Biochemist: A phenylalanine stands out from a loop of our target, a TfoX N-terminal domain-containing protein from Limisphaerales. The binder is a nanobody, and both chains are numbered sequentially.

Target: MADGSFSQFVREQLDGLPGIAFRRMFGGEGLYLGETFFGILHRGRLYFKTDAASRPDYEAAGMGPFQPNARQCLPAYREVPAAVLEDAAQLSTWAMRAAQCHPQSKAKRSARRRPRR

Starting nanobody: QVQLVESGGGLVQVGGSLRLSCVVSGSISNLDLMGWYRQAPGKRREMVADILGDSLTDYAGSVKGRFTISRDNAKKTSYLQMNNVKPEDTGVYYCRLNNLPSYWGQGTQVTVSS

A model of the two together, with the target as the first chain:
Amino acid sequence: MADGSFSQFVREQLDGLPGIAFRRMFGGEGLYLGETFFGILHRGRLYFKTDAASRPDYEAAGMGPFQPNARQCLPAYREVPAAVLEDAAQLSTWAMRAAQCHPQSKAKRSARRRPRR
Amino acid sequence: QVQLVESGGGLVQVGGSLRLSCVVSGSISNLDLMGWYRQAPGKRREMVADILGDSLTDYAGSVKGRFTISRDNAKKTSYLQMNNVKPEDTGVYYCRLNNLPSYWGQGTQVTVSS
Repeated sequence: MADGSFSQFVREQLDGLPGIAFRRMFGGEGLYLGETFFGILHRGRLYFKTDAASRPDYEAAGMGPFQPNARQCLPAYREVPAAVLEDAAQLSTWAMRAAQCHPQSKAKRSARRRPRR
Repeated sequence: QVQLVESGGGLVQVGGSLRLSCVVSGSISNLDLMGWYRQAPGKRREMVADILGDSLTDYAGSVKGRFTISRDNAKKTSYLQMNNVKPEDTGVYYCRLNNLPSYWGQGTQVTVSS
């Protein structure tokens, strides 16, 4: 079950995101932008979807994968750093990036431009 | 583009079993969150089961212990194993892929008869 005061804090931090929604799931809450699932609130922690382009920022902050129990690990989901959580503008930026991630994709989006000659 | 192809619906007797399948077709392989929903006659559509990744699952209370969701990510397929079915399980079952806007399959009818 999601921590009620932590859940309310996250909701307040993301209140400015158009289309933000929270749905009960997995013993916590799932986060959506419109109909796109991008994050999980679980046992007082917040996790966002990552891909090859975004995951290094989480790793640089020392943030590990979502492990809802001893047998399950979801490496594409990484805990949101406290510094990001506490800055609503930055949290919203990271949330929007998470909603655009494809967990099985490579860094194709950031490499759309053709190489210069 | 991406299509959801459902199969396995039909007539089943009370206490029986049925397995539903949903294959996601197309060139996109972003199978992150898959689910099953249902709509019974005269009721609104409700969540039945969700699966995230290969094994993190959640169930509606009315089906917990009787239904099992699973997926095969290599085949882009979600399964709903329905055991010990009851008359209230009658309805149209829809597959969902939450990484795509508003995409539902056409639904597959499950009818539980005594």

Structural biologist: That is target F26, which the binder's CDR1 and CDR2 gather around. All structures here are computed rather than measured, as is every verdict on whether binding rises, falls or holds.

Biochemist: Each trial starts from the working design, the best so far. What do L52Y in CDR2 and N99Y in CDR3 do?

Structural biologist: Binder L52 lies against target F26, F37, I40, L74 and Y77, while N99 has no steady partner. Predicted binding is greatly reduced, and no reliable pose emerges. Tyrosine may be too large for the leucine's hydrophobic pocket, though either swap could be responsible.

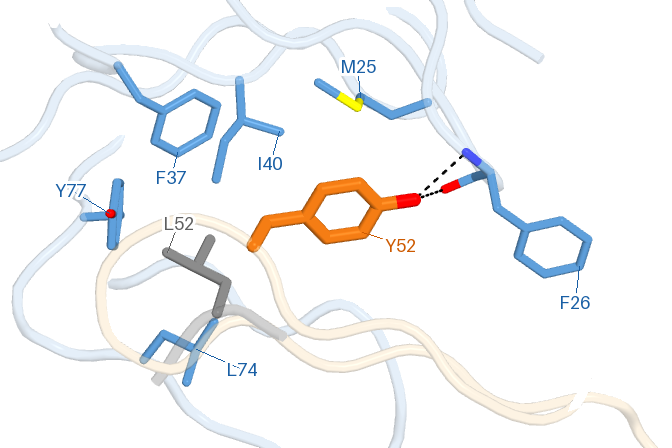
L52Y near target F26, F37, I40, L74 and Y77, with the old side chain gray, the new one orange and target residues blue. Here and below, any dashes link polar atoms that lie close in one sampled model; the text counts only contacts that most of the models share.

Biochemist: And L52I, G53E and L56E in CDR2, with N99D?

Structural biologist: Besides L52 and the unpartnered N99, this involves G53, which grazes target L74, and L56, which rests on target F26, F66, P68 and L74. The modelled interface deteriorates severely, with no dependable pose. Placing charges against this oily surface is probably costly.

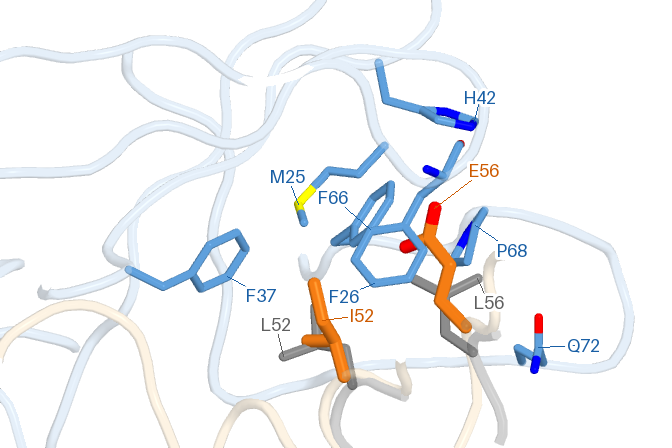
L52I and L56E with target F26, F37, F66 and P68.

Biochemist: What about L31Y alone, in CDR1?

Structural biologist: L31 makes no lasting contact. Predicted binding is improved, and Y31 enters the working design. It lies against target A76 and Y77, and its backbone hydrogen-bonds to Y77. The ring plausibly helps seat a previously idle stretch of loop.

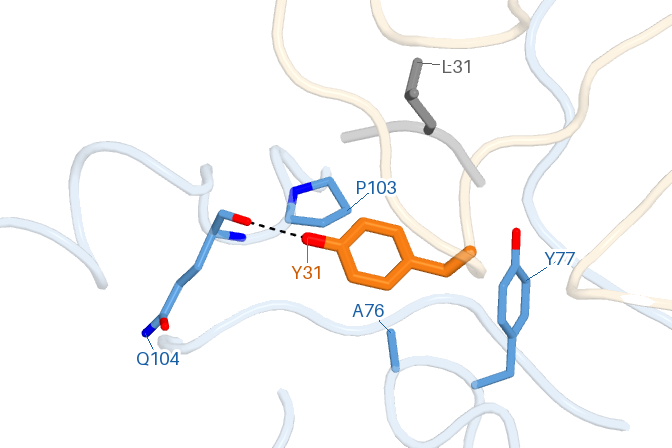
L31Y beside target A76, Y77, P103 and Q104.

Biochemist: Next, L33Q in CDR1 with D50G in CDR2?

Structural biologist: Both residues cover target M25 and F26, and L33 also reaches F37. Predicted binding falls steeply. Q33 loses F37, G50 scarcely meets F26, and the pose shifts, pulling binder Y31 off its partners despite some new contacts elsewhere. A polar amide and a missing side chain likely cover this hydrophobic patch poorly.

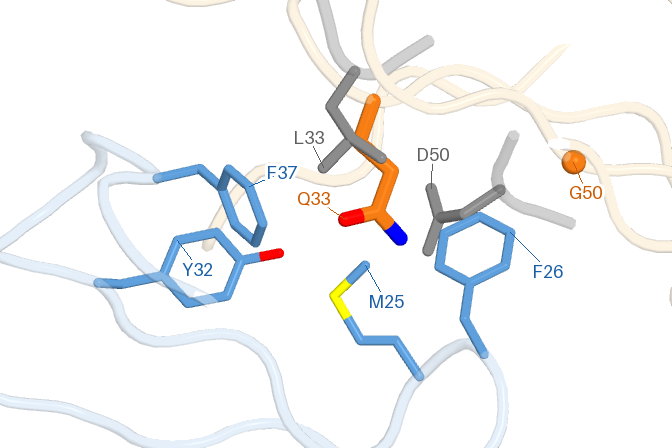
L33Q and D50G with target M25, F26, Y32 and F37.

Biochemist: How do S55N and T57Y in CDR2 fare with R96Y and N98I in CDR3?

Structural biologist: The S55 backbone hydrogen-bonds to target Q72, and T57 brushes F26. Binder R96, though near the like-charged target R23, forms a salt bridge and hydrogen bond with E35. Binder N98 bonds to the backbone of target E35 and F37 and leans on F37. The modelled interface deteriorates badly, leaving no trustworthy pose. Removing CDR3's polar links is one possible cause.

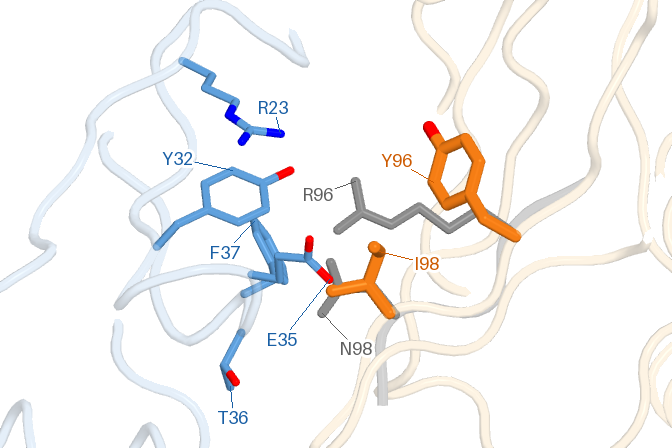
N98I and R96Y with target R23, E35, T36 and F37.

Biochemist: What of L52I with D54N, both in CDR2?

Structural biologist: L52 sits among target F26, F37, L74 and Y77, while D54 only skims Q72. Predicted binding is much reduced. I52 gains a backbone bond to target Q72 but loses F37, and N54 remains marginal. Binder Y31 lets go of target Y77, and binder D58 loses its bond to F26. Isoleucine branches nearer the backbone and may fit the pocket less well, although it is not tested alone.

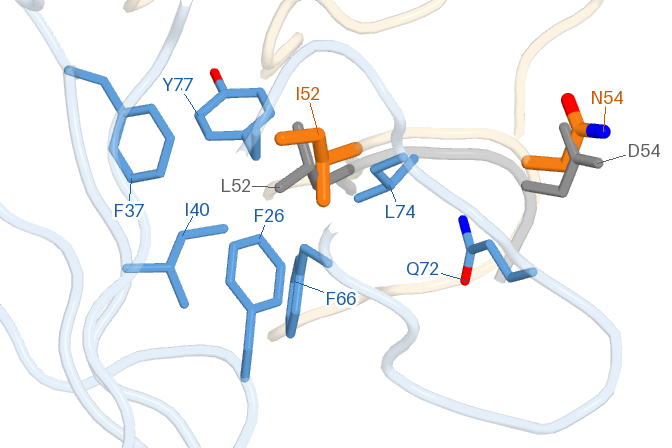
L52I and D54N with target F26, F37, Q72, L74 and Y77.

Biochemist: Staying in CDR2, L56F and D58S?

Structural biologist: L56 touches target F26, F66 and P68. D58 contacts target M25 and F26, hydrogen-bonding to the latter's backbone. Predicted binding is essentially unchanged, so the working design stays. F56 keeps the leucine's partners and adds target H42, while S58 preserves the aspartate's contacts. A salt bridge to target R23 appears and the one to E35 goes. Apparently 56 has room for a ring, and 58 can bond without a charge.

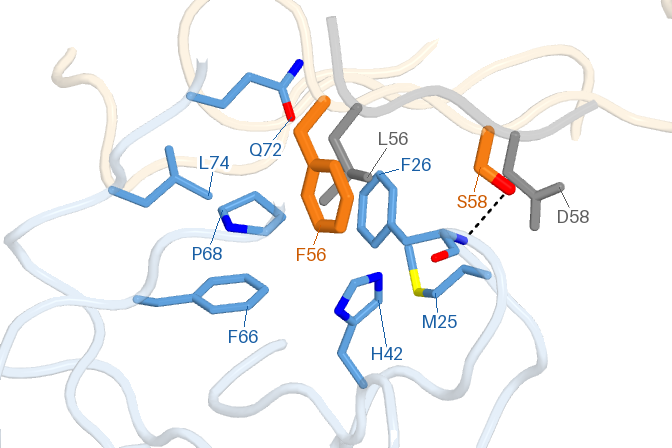
L56F and D58S with target M25, F26, H42, F66 and P68.

Biochemist: Then Y31E with S55L?

Structural biologist: Y31 holds target A76 and Y77, and the S55 backbone bonds to Q72. The modelled interface deteriorates. Both new residues keep those contacts, and L55 adds target R71, yet binder R96 and N98 lose their hydrogen bonds to the target backbone. The local contacts do not explain that distant loss.

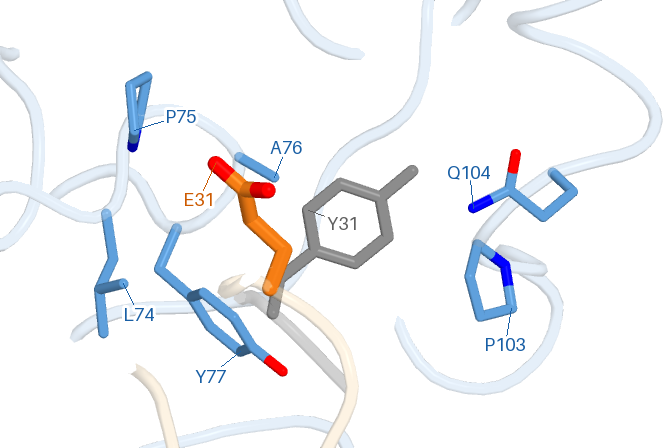
Y31E beside target A76, Y77, P103 and Q104.

Biochemist: What does I51L do by itself?

Structural biologist: This CDR2 residue hardly touches target F26. Predicted binding is reduced. L51 is just as marginal, but the pose moves, and binder Y31 loses target A76 and Y77 while other contacts form. Perhaps isoleucine supports the loop's shape.

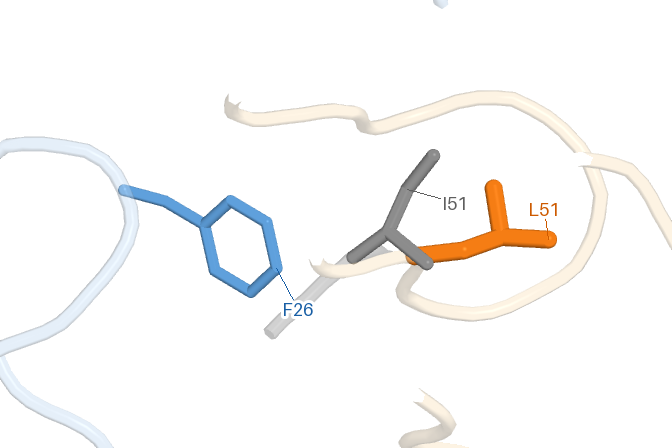
I51L beside target F26.

Biochemist: And G53S alone?

Structural biologist: G53 grazes target Q72 and L74. Here the modelled interface deteriorates sharply. S53 settles against L74, but the binder shifts and Y31 again loses its partners. The CDR2 turn may need glycine's backbone freedom or its lack of bulk.

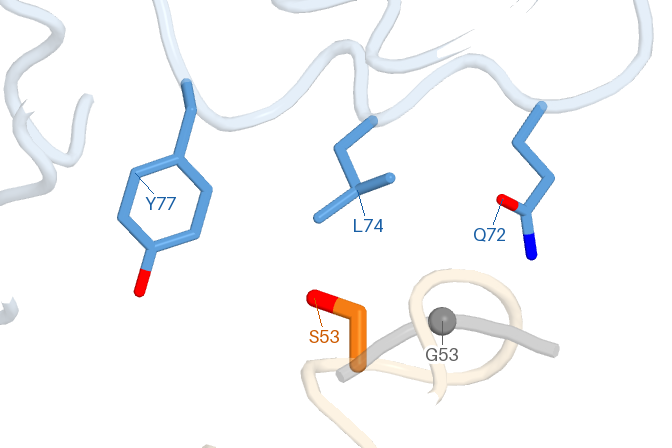
G53S with target Q72, L74 and Y77.

Biochemist: What happens with Y31L and N98Y?

Structural biologist: Y31 engages target A76 and Y77, while N98 bonds to the backbone of target E35 and F37. There is a large drop in predicted binding. L31 is idle again, and Y98 trades the old links for a backbone bond to target Y32. The reversal undoes an earlier gain, and a bulky ring probably cannot stand in for asparagine's compact amide.

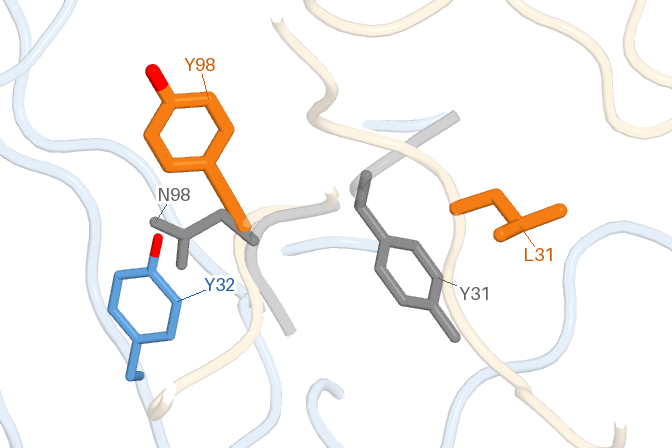
N98Y and Y31L, with target Y32.

Biochemist: How about Y31W with L52F?

Structural biologist: Y31 lies on target A76 and Y77, and L52 also meets Y77, along with F26, F37 and L74. Predicted binding is far weaker, and the model finds no convincing pose. Larger rings may crowd this shared surface, but their effects cannot be separated.

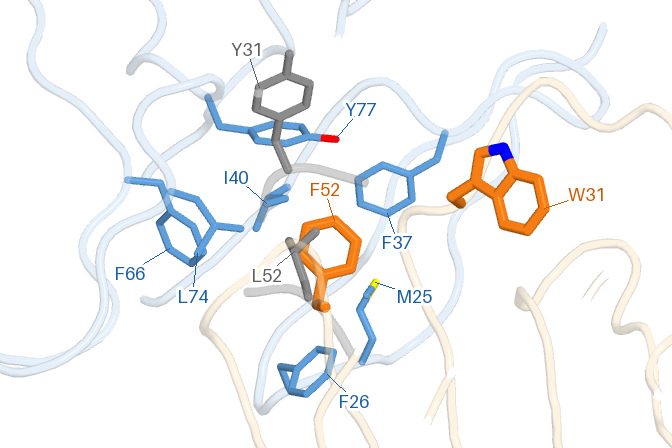
L52F and Y31W with target F26, F37, L74 and Y77.

Biochemist: Now N30M in CDR1, plus D50F, L52T and L56H?

Structural biologist: N30 brushes target L74, and the other three surround F26. The modelled interface deteriorates drastically, without a credible pose. Making both leucines more polar while enlarging position 50 likely spoils the fit around that ring.

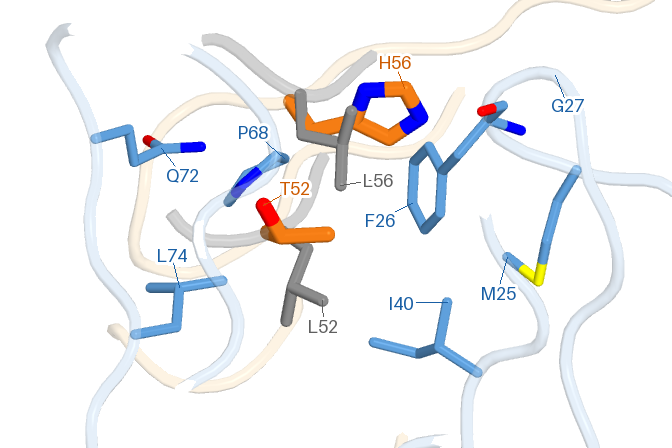
L52T and L56H with target F26, I40, P68 and L74.

Biochemist: What about Y31K with D54E?

Structural biologist: Y31 has its contacts with target A76 and Y77, and D54 barely reaches Q72. The modelled interface improves, and both swaps join the working design. K31 keeps A76 and the backbone bond to Y77, and adds a hydrogen bond to the backbone of target H102. E54 has no steady partner. Lysine's long reach and amino group offer a plausible reason, though E54 may contribute.

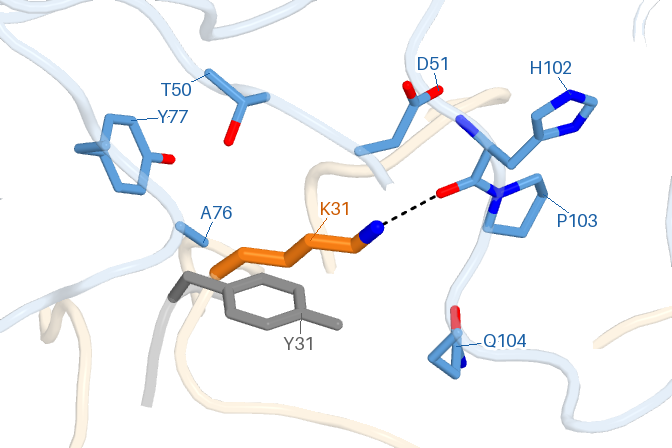
Y31K with target A76, Y77, H102 and P103.

Biochemist: Next come L52D, L56A, D58E and N99E?

Structural biologist: L52, L56 and D58 all contact target F26, while N99 just grazes target K49. Predicted binding is heavily reduced, and no pose is reliable. Burying a carboxylate at 52 and trimming 56 would both be expected to undermine the hydrophobic core.

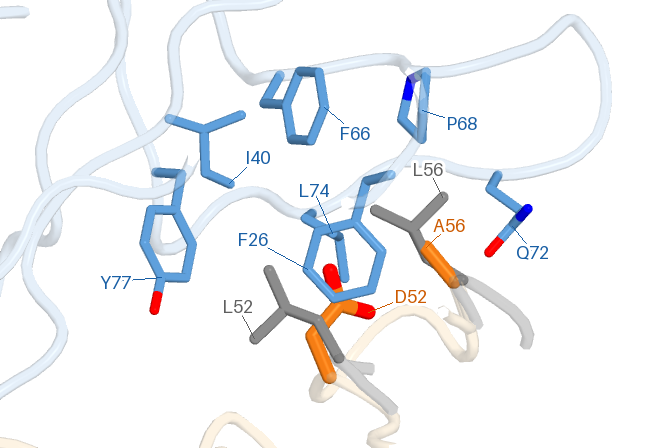
L52D and L56A with target F26, I40, F66, L74 and Y77.

Biochemist: And D32F in CDR1, L52M and S55H in CDR2, and L100Y in CDR3?

Structural biologist: In this design D32 has no steady contact, L52 fills its pocket, S55 bonds to target Q72, and L100 touches target Q100. The modelled interface deteriorates greatly. F32 reaches target K49 and P103, M52 exchanges I40 for F66, H55 bonds to Q72 through its backbone, and Y100 adds target A99. However, binder K31 loses target H102, and binder D50 and D58 lose M25. The new bulk may unsettle the fit, with no clear culprit.

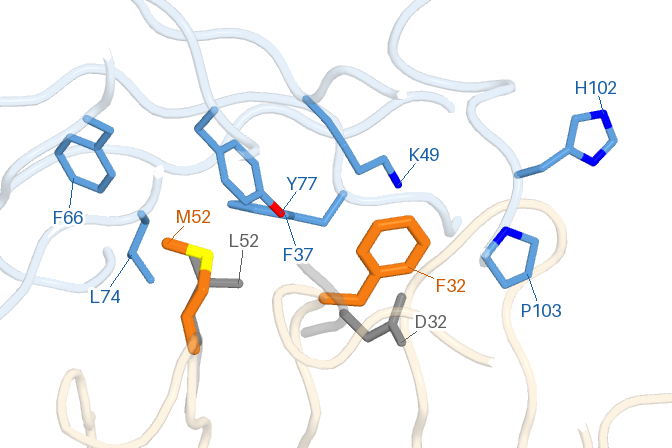
L52M and D32F with target F37, K49, F66, Y77 and P103.

Biochemist: What of I28V and S29Y in CDR1, with R96K and L100Y?

Structural biologist: I28 and S29 lack steady partners, R96 pairs with target E35 near R23, and L100 touches target Q100. Predicted binding is improved, and all four are carried forward. V28 stays idle, the Y29 backbone bonds to target Q104, and Y100 spreads over target T36, A99 and Q100. K96 keeps a bond to the E35 backbone, shedding both the salt bridge and the closeness to R23. Binder K31 loses its contacts, but binder N30 meets target P103 and binder D32 forms a salt bridge with K49. Broader coverage of the target's helical residues may explain the gain.

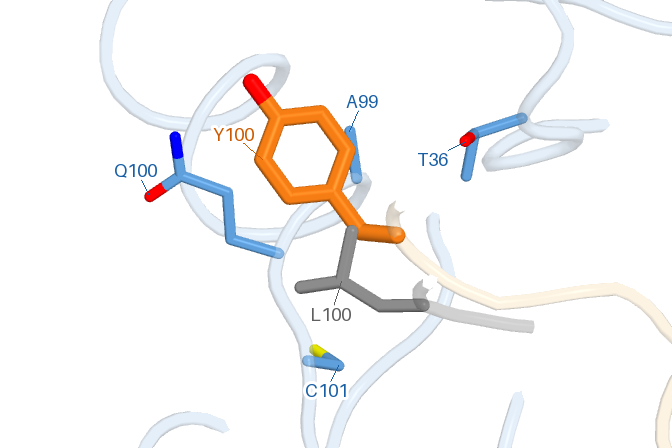
L100Y with target T36, A99, Q100 and C101.

Biochemist: How does D32F do alongside T57R?

Structural biologist: D32 now has that salt bridge with target K49 and a hydrogen bond to Y77, while T57 skims F26. Predicted binding drops a long way. F32 lies against K49, A76 and Y77 but can make neither polar link, and R57 stays peripheral. Binder N99 and Y100 also lose target T36. The missing carboxylate is a likely cause, though T57R is not excluded.

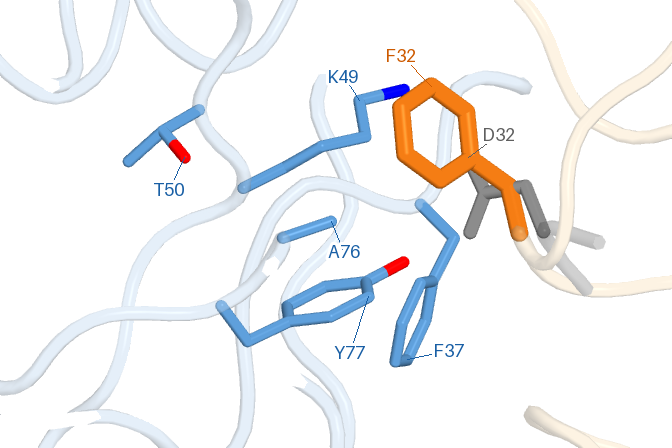
D32F with target F37, K49, A76 and Y77.

Biochemist: And Y29S with Y100L?

Structural biologist: Y29 bonds to target Q104 through its backbone, and Y100 covers target T36, A99 and Q100. With both reverted, the modelled interface deteriorates. S29 is idle, and L100 touches target Q100 and H102 but gives up T36 and A99. Binder K31 regains A76 and Y77, while binder D32 loses its bond to Y77. The tyrosines seem to help as a pair, though their shares are unknown.

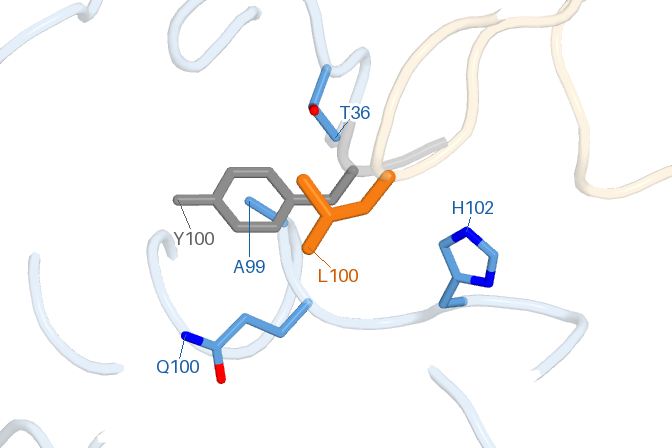
Y100L with target T36, A99, Q100 and H102.

Biochemist: Which design comes out best overall?

Structural biologist: The one carrying I28V, S29Y, L31K, D54E, R96K and L100Y. Its predicted binding is greatly improved over the start, and its interface is modelled with confidence.

Final nanobody: QVQLVESGGGLVQVGGSLRLSCVVSGSVYNKDLMGWYRQAPGKRREMVADILGESLTDYAGSVKGRFTISRDNAKKTSYLQMNNVKPEDTGVYYCKLNNYPSYWGQGTQVTVSS

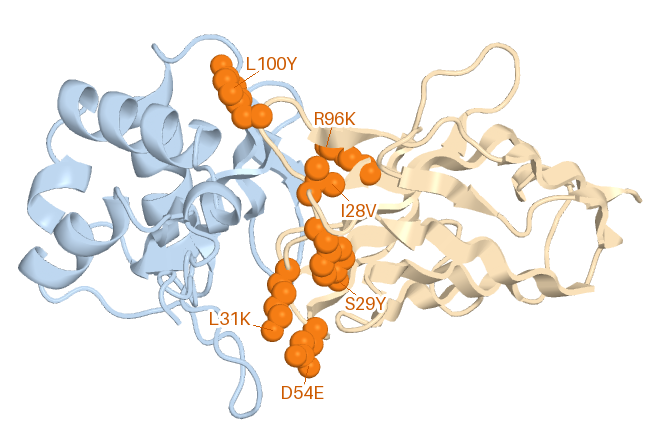
The final complex, with the target pale blue, the binder pale orange and side chains that differ from the start as orange spheres.

Biochemist: So what does this target want from a binder?

Structural biologist: The predictions favor hydrophobic cover for target F26 and its neighbours, supplied by binder L33, L52 and L56. Every variant replacing L52 fares far worse, though always with other swaps present. Position 56 appears to accept phenylalanine, at least alongside serine at 58.

Around that core, they favor polar partners: binder D32 for target K49 and Y77, S55 for Q72, aspartate or serine at 58 for the F26 backbone, and K96 and N98 for the backbone of target E35 and F37. The predicted gains come at the rim, from tyrosines at binder 29 and 100 together, and earlier from tyrosine or lysine at 31, although that lysine ends without a steady contact.

They argue against charged or polar replacements for the core leucines, a ring at 32 or 98, and changes to I51 or G53, which scarcely touch the target yet seem to hold CDR2 in shape.